Substitutions in a minibinder directed at a Dokdonia lipocalin-like protein

The target was a lipocalin-like domain-containing protein from Dokdonia.

Target sequence: MKKLVYTLIALLILSCSSSPQEKLANISGYWEIASIEMPDGTTRTYGMSQNIDFFEINEDGTGVRKKVQPNALGEFITSNDSENINTIIEDDILILSYTTALDNWQETVKKASKEELILINKDDIIYKYRRYQPLIIE

Starting binder sequence: MKKIIKKIIKILKKIVIYIEENILPPPPKIKYYKYGSEEYEKYNNNPKTQKFFKIAILLKILIKILKQ

Predicted structure:
């Protein structure tokens, strides 16, 4: 009895991690920065912000990332500055590859759920986002 | 809907935008912000800005209820 329960619990723990495809399905939308963690373990937490990240991931694995600034009424100010995304799956790891006219870089998708997005850059800085729901008044 | 409700909403929207544009410090420019930077920390840690956003959310909810 107890060995079977421990085996079932272990299987549940192993099945708790999301697949790269499941993560991809959750990336699109608006994200507000919640915290960062530096490689030395220092953590900074953030309140509400007018600086929101927008992701759009297409079915073919391409997409865009934009920075948007909602005003207090939820009306967005956007710029033409956007980053092209190509998604890469290597060894069950989901990677976002960003390209602009001047630069390219990558981030690993550690978590992507309906409410949380966790990205890690090449310097091991961990960016944790909470999902932002725009509430537009007229 | 009601003429008076529309006028009140219009006035509230003007007050909210006036405070945001003229009283609060501006957000970092879209192109140049970096999470963890001193500029971003000063913006995000400003208690007046955080209090204003909490009030703005309450106003958005109230207006949504009034328009239903």
């Amino acid at each position: 009895m107890k060995k079977l329960v421990y085996t079932l619990i272990a299987l549940l723990i192993l099945s708790c991690s999301s697949s790269p495809q499941e993560k991809l399905a959750n990336i699109s939308g608006y994200w507000e920065i919640a915290s960062i963690e530096m490689p030395d373990g220092t953590t900074r937490t953030y309140g509400m912000s007018q600086n929101i990240d927008f992701f759009e991931i297409n079915e073919d694995g391409t997409g865009v990332r934009k920075k948007v600034q909602p005003n207090a009424l939820g009306e967005f100010i956007t710029s033409n500055d956007s980053e092209n995304i190509n998604t890469i799956i290597e060894d069950d790891i989901l990677i976002l590859s960003y390209t602009t006219a001047l630069d390219n870089w990558q981030e690993t998708v550690k978590k992507a759920s309906k409410e949380e997005l966790i990205l890690i850059n090449k310097d091991d800085i961990i960016y944790k986002y909470r999902r932002y729901q725009p509430l537009i008044i007229e | 809907m009601k003429k008076i409700i529309k006028k009140i909403i219009k006035i509230l929207k003007k007050i909210v935008i006036y405070i945001e544009e003229n009283i609060l410090p501006p957000p970092p420019k879209i192109k140049y912000y970096k999470y963890g930077s001193e500029e971003y920390e000063k913006y995000n840690n400003n208690p007046k800005t955080q209090k204003f956003f909490k009030i703005a959310i309450l106003l958005k909810i109230l207006i949504k209820i009034l328009k239903q």

All structures and effects on binding described here were computational predictions, not measurements.

Round 1. According to the structural model, E20I, Q50V and K67L together decreased binding relative to the starting design, which served as the initial reference. The variant could not be placed reliably on the target. Binder E20 had hydrogen-bonded to target Q50 and the A72 backbone, and binder Q50 to the target M48 backbone, whereas binder K67 had only grazed the target. Aliphatic side chains cannot form these bonds, which may explain the loss.

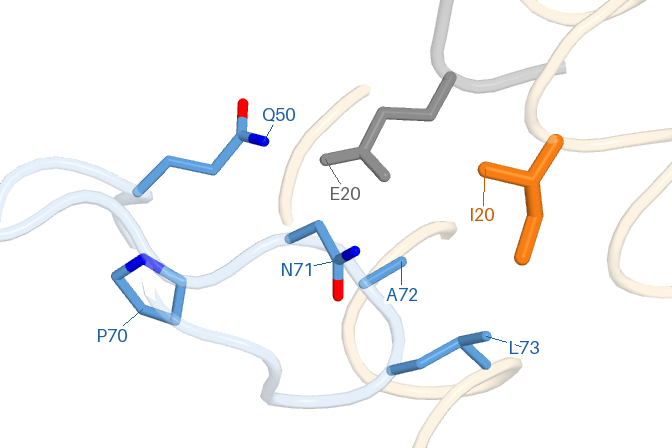
E20I is overlaid on the earlier pose near target Q50, N71 and A72, with the old side chain gray, the new one orange and target residues blue. In every panel, a dashed line is a polar contact in that particular model; only those that persist from model to model count as bonds in the text.

Round 2. V16I, F52Y and I57K were considered next. Predicted affinity was raised, and this variant became the reference. In helix 1, binder residue 16 moved its packing from target L73 to A72. In helix 3, Y52 lost the contact F52 had made with target A72, while K57 still lay against target M48. Binder K64 also gained contacts with target I136 and I137. No single substitution could be credited.

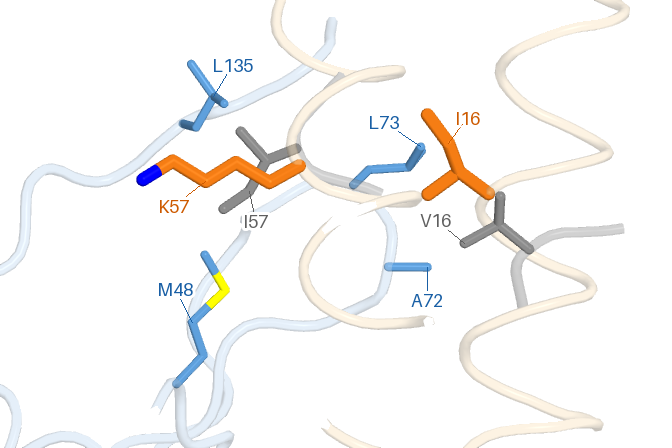
I57K and V16I are shown with target M48, A72, L73 and L135.

Round 3. For the Q50F variant, the computed strength of binding grew, and the substitution was carried forward. The helix 3 glutamine had touched target G47 and hydrogen-bonded to the M48 backbone, whereas phenylalanine only brushed target M48 and Q50. The binder shifted, however, bringing its loop residue P25 against target Q50 and into a backbone hydrogen bond with target Q69. The benefit probably came from this repositioning more than from the ring's own contacts.

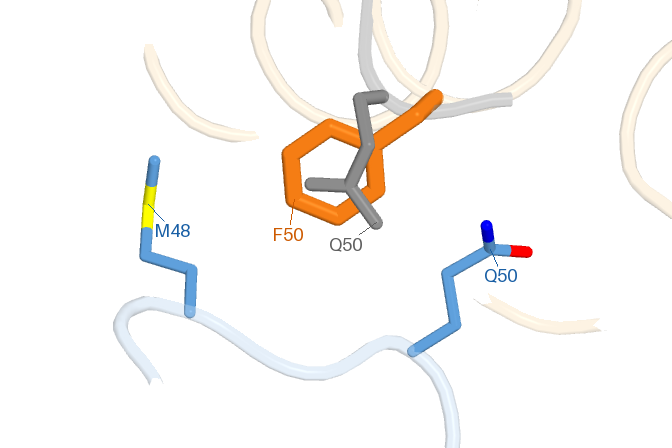
Q50F is shown with target M48 and Q50, the old binder overlaid on the new pose.

Round 4. In the model, Y33K with F53N greatly decreased binding, and no dependable complex emerged. Binder loop residue Y33 had rested against target K67, D81 and E83 and hydrogen-bonded to the D81 backbone. Binder F53, in helix 3, had covered target M48, S49 and Q50. Losing either aromatic ring could have been responsible.

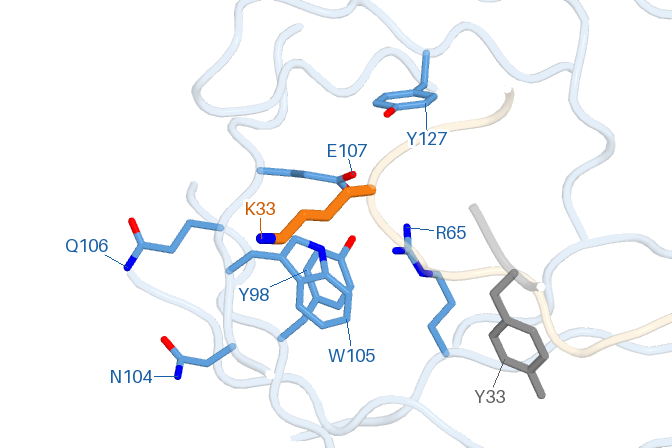
Y33K is overlaid on the earlier pose, with target residues including R65, Y98, W105 and E107.

Round 5. With P25S, Y33L and N45W, predicted affinity was lowered relative to the reference. Binder S25 kept the backbone hydrogen bond to target Q69 but not the packing against target Q50. Binder L33 retained target K67 and E83 but lost both contacts with D81. In helix 2, W45 added contacts with target Y46, M48 and S49, yet these apparently did not compensate.

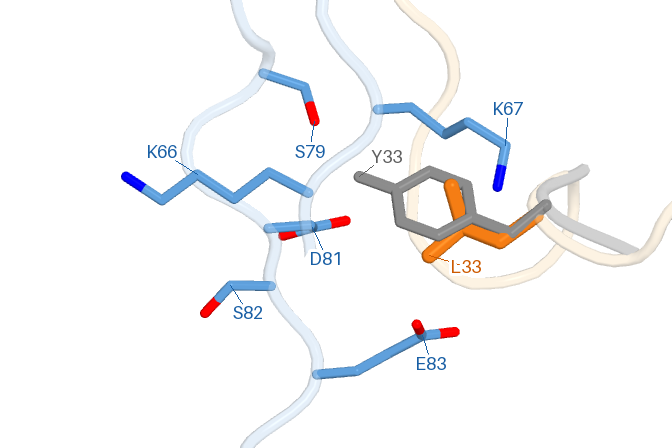
Y33L is shown with target K66, K67, S79, D81, S82 and E83.

Round 6. For the K13S, I16G and P27Y variant, modelled binding strength shrank sharply, and the binder's placement became uncertain. Binder K13 had made only marginal contact, but I16 had touched target A72, and P27 had nestled against target Q69, I77 and T78. Glycine may have destabilized helix 1, and tyrosine may have fitted poorly where the compact proline had sat.

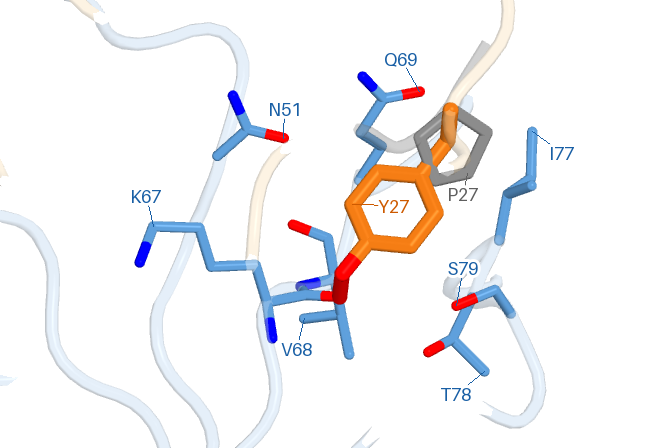
P27Y is shown with target residues including Q69, I77, T78 and S79.

Round 7. According to the model, P27G, Y35P and F50E greatly decreased binding, leaving no credible bound arrangement. Binder loop residue Y35 had contacted target I33, K67, Y127 and Y129 and hydrogen-bonded to target D53. Its ring was removed along with the rigid binder P27 and the lightly engaged F50, so the cause could not be assigned.

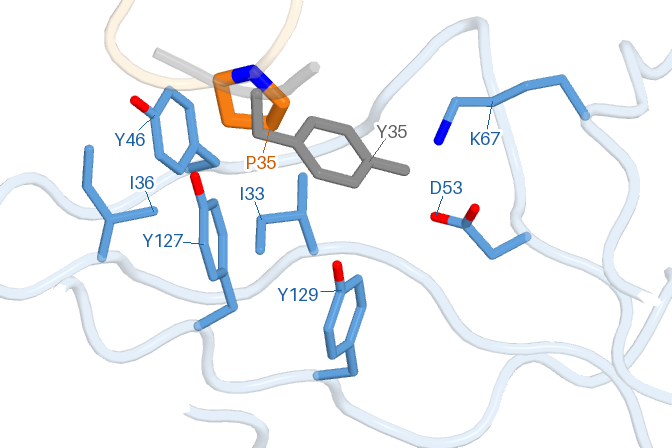
Y35P is shown with target residues including I33, D53, K67, Y127 and Y129.

Round 8. P27T and K60F were examined together. Predicted affinity fell far below that of the reference, and the complex was poorly defined. Binder K60, in helix 3, had lain along target A72, L135 and I137. A rigid ring may have been a poor replacement for this flexible, charged chain, although loss of the loop proline was an equally plausible cause.

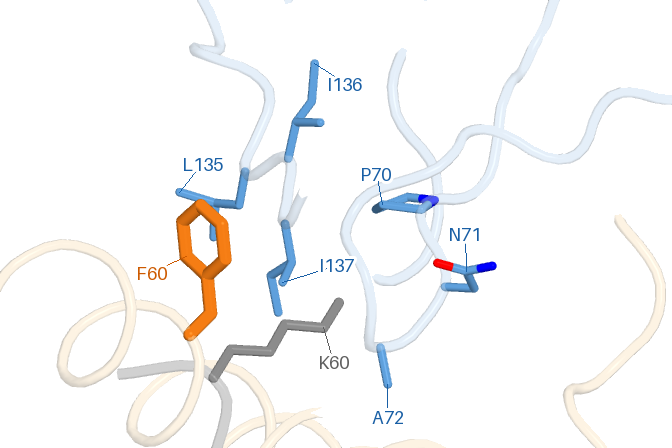
K60F is shown with target residues including A72, L135 and I137.

Round 9. For the K31H variant, the expected strength of binding shrank. Neither side chain made lasting contact with the target from this loop position, so direct contacts did not explain the result. Nearby, binder I30 lost target T100, and binder Y33 lost its hydrogen bonds to target K67 and D81, suggesting an indirect effect on loop shape.

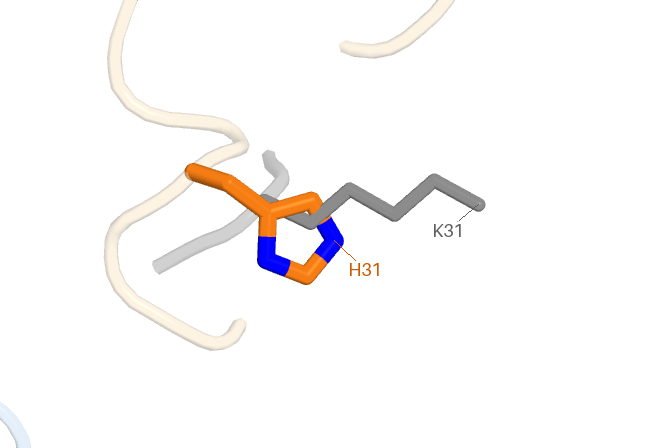
K31H is shown with no target residue close enough to be drawn.

Round 10. The model indicated that E41Q with F53R greatly decreased binding. In helix 2, Q41 still touched target R44 but lacked the salt bridge to it and the hydrogen bond to target Y46. Binder R53 hydrogen-bonded to the target M48 backbone but no longer packed against M48 or S49. The binder also shifted, and its P25 lost target Q50 and Q69. Either substitution could have contributed.

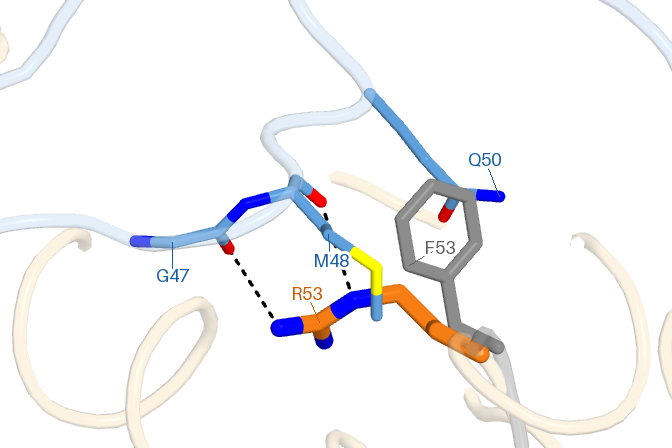
F53R is shown with target G47, M48 and Q50, the old binder overlaid on the new pose.

Round 11. E41R was considered alone. Relative to the reference, computed affinity was greatly lowered. The salt bridge with target R44 gave way to two neighbouring positive charges, and the contacts with target Y46 disappeared. Binder I30 and Y33 also lost contacts. Repulsion probably compounded the loss of the charge pair, suggesting that this site suited an acidic side chain.

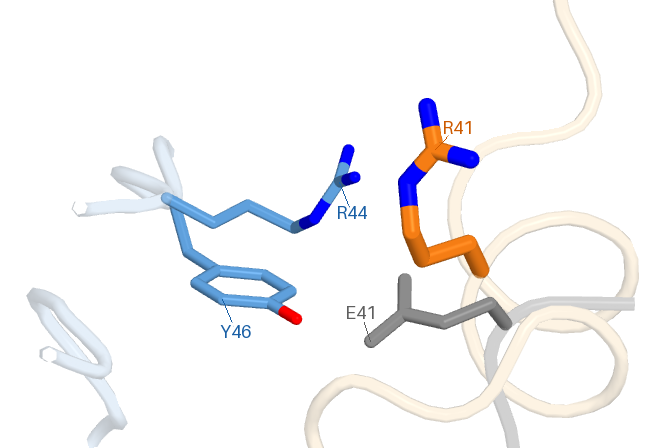
E41R is shown with target R44 and Y46.

Round 12. For the E20D, P28L and F50Q variant, predicted binding weakened. The shorter binder D20 still touched target A72 but no longer reached target N71 or hydrogen-bonded to the A72 backbone. Binder L28 lost the proline's contacts with target N51, K67 and S79. Binder Q50 recovered its original contacts with target G47 and M48, but this reversed the substitution favored in round 3. All three may have had a cost.

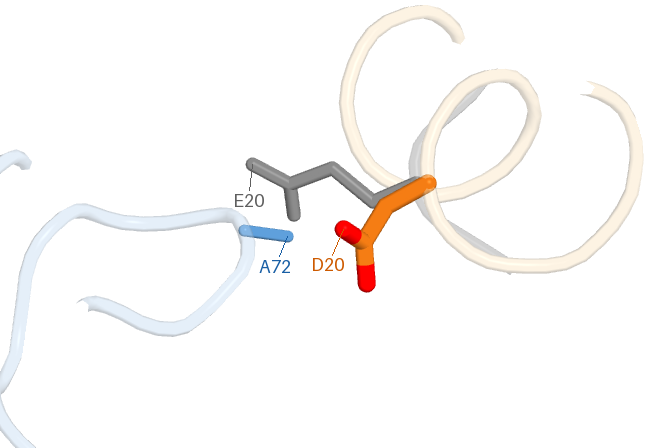
E20D is shown with target A72, the old binder overlaid on the new pose.

Round 13. According to the model, Y35P alone decreased binding. Proline touched target I33 and Y46 but lost the hydrogen bond to target D53 and the packing against K67, Y127 and Y129, presumably because it lacked tyrosine's reach and hydroxyl group. The decline was smaller than in round 7, implying that P27G, F50E or both had added to that loss.

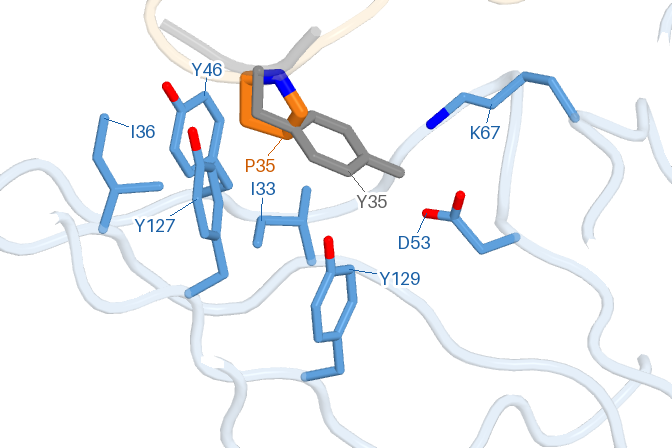
Y35P is shown with target I33, I36, Y46, D53, K67, Y127 and Y129.

Round 14. K10E and K57I were examined together. Predicted affinity was raised, and both entered the reference. Binder position 10, in helix 1, had no persistent target contact before or after, and position 57 lay against target M48 in both designs. The contacts therefore did not explain the gain, although the restored isoleucine may have been a better nonpolar partner for methionine.

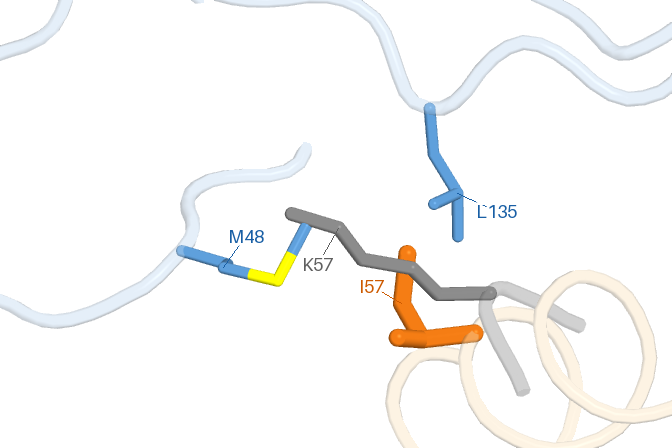
K57I is shown with target M48 and L135.

Round 15. For the F53N variant, modelled binding strength shrank greatly. Like arginine in round 10, asparagine hydrogen-bonded to the target M48 backbone and touched target Q50, but gave up packing against M48 and S49. This isolated substitution suggested that a polar bond could not replace the ring's broad nonpolar surface.

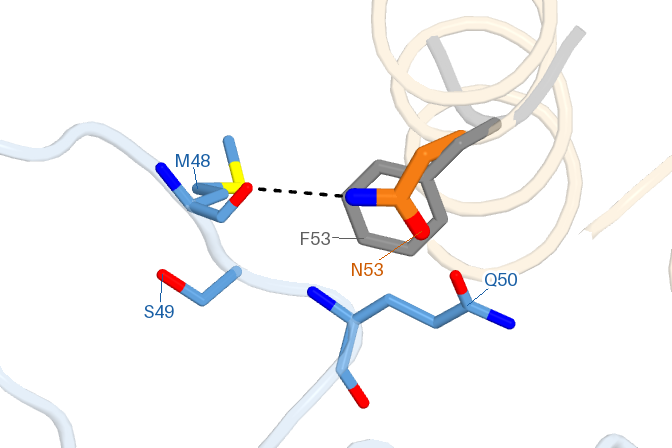
F53N is shown with target M48, S49 and Q50.

Round 16. In the model, K60M greatly decreased binding, and no trustworthy placement was found. The lysine had rested against target L135 and I137, nonpolar neighbours that should also have suited methionine, so packing did not account for the loss. Both this and the earlier K60F removed a positive charge, which may have mattered even though no salt bridge to the target was seen.

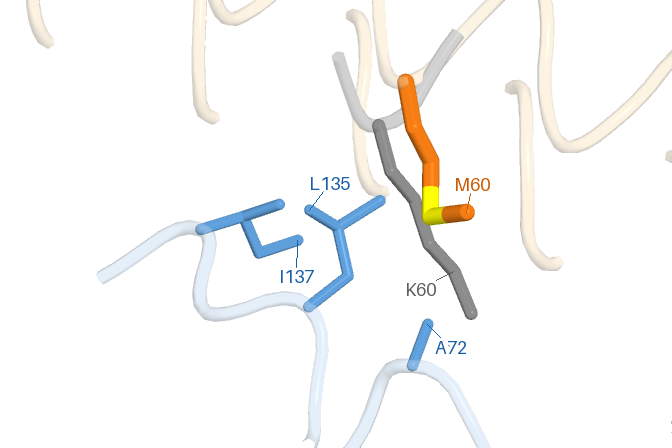
K60M is overlaid on the earlier pose with target A72, L135 and I137.

Round 17. With I63P, predicted affinity was lowered far below that of the reference, and the binding geometry was unresolved. Binder I63 had contacted target I137 from helix 3. Proline lacks the backbone amide hydrogen needed within a helix, so it probably distorted this segment as well as altering the contact.

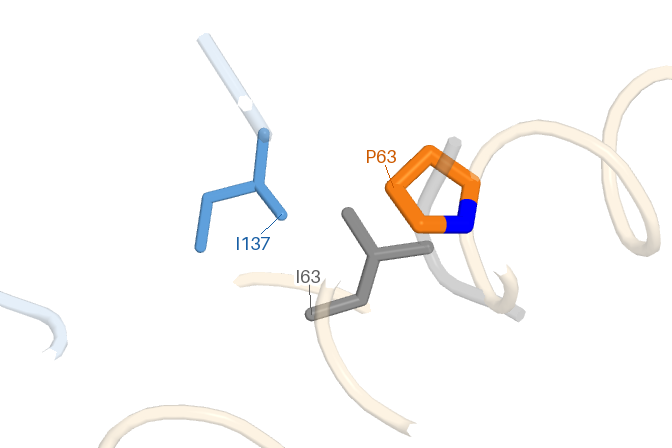
I63P is overlaid on the earlier pose with target I137.

The best design overall was the reference established in round 14, which was predicted to bind far better than the starting design. It carried K10E, V16I, Q50F and F52Y, with position 57 returned to isoleucine.

Final binder sequence: MKKIIKKIIEILKKIIIYIEENILPPPPKIKYYKYGSEEYEKYNNNPKTFKYFKIAILLKILIKILKQ

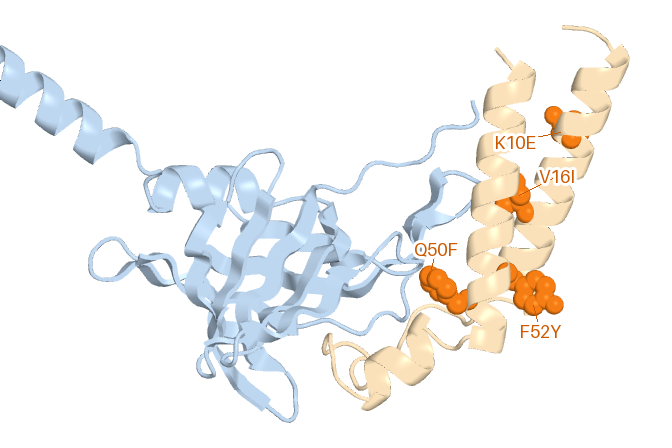
The final complex is shown with the target pale blue, the binder pale orange and side chains that differ from the start as orange spheres.

Taken together, the predictions favored an interface shared between the binder's long loop and its three helices. Single substitutions gave the clearest support to four binder residues: aromatic F53 against target M48, S49 and Q50; acidic E41 opposite target R44; Y35 reaching target D53, Y127 and Y129; and K60 beside target L135 and I137. They also favored a helix-compatible residue such as isoleucine at binder position 63, phenylalanine over glutamine at 50, and lysine over histidine at 31, although the last two positions made little or no contact.

Combined substitutions gave more tentative support to binder E20 reaching the target A72 backbone, Y33 against target K67, D81 and E83, I57 on target M48, and the loop prolines at 25, 27 and 28. The predictions argued against a positive charge facing target R44, polar replacements for binder F53, nonpolar replacements for binder K60, and proline at binder positions 35 and 63.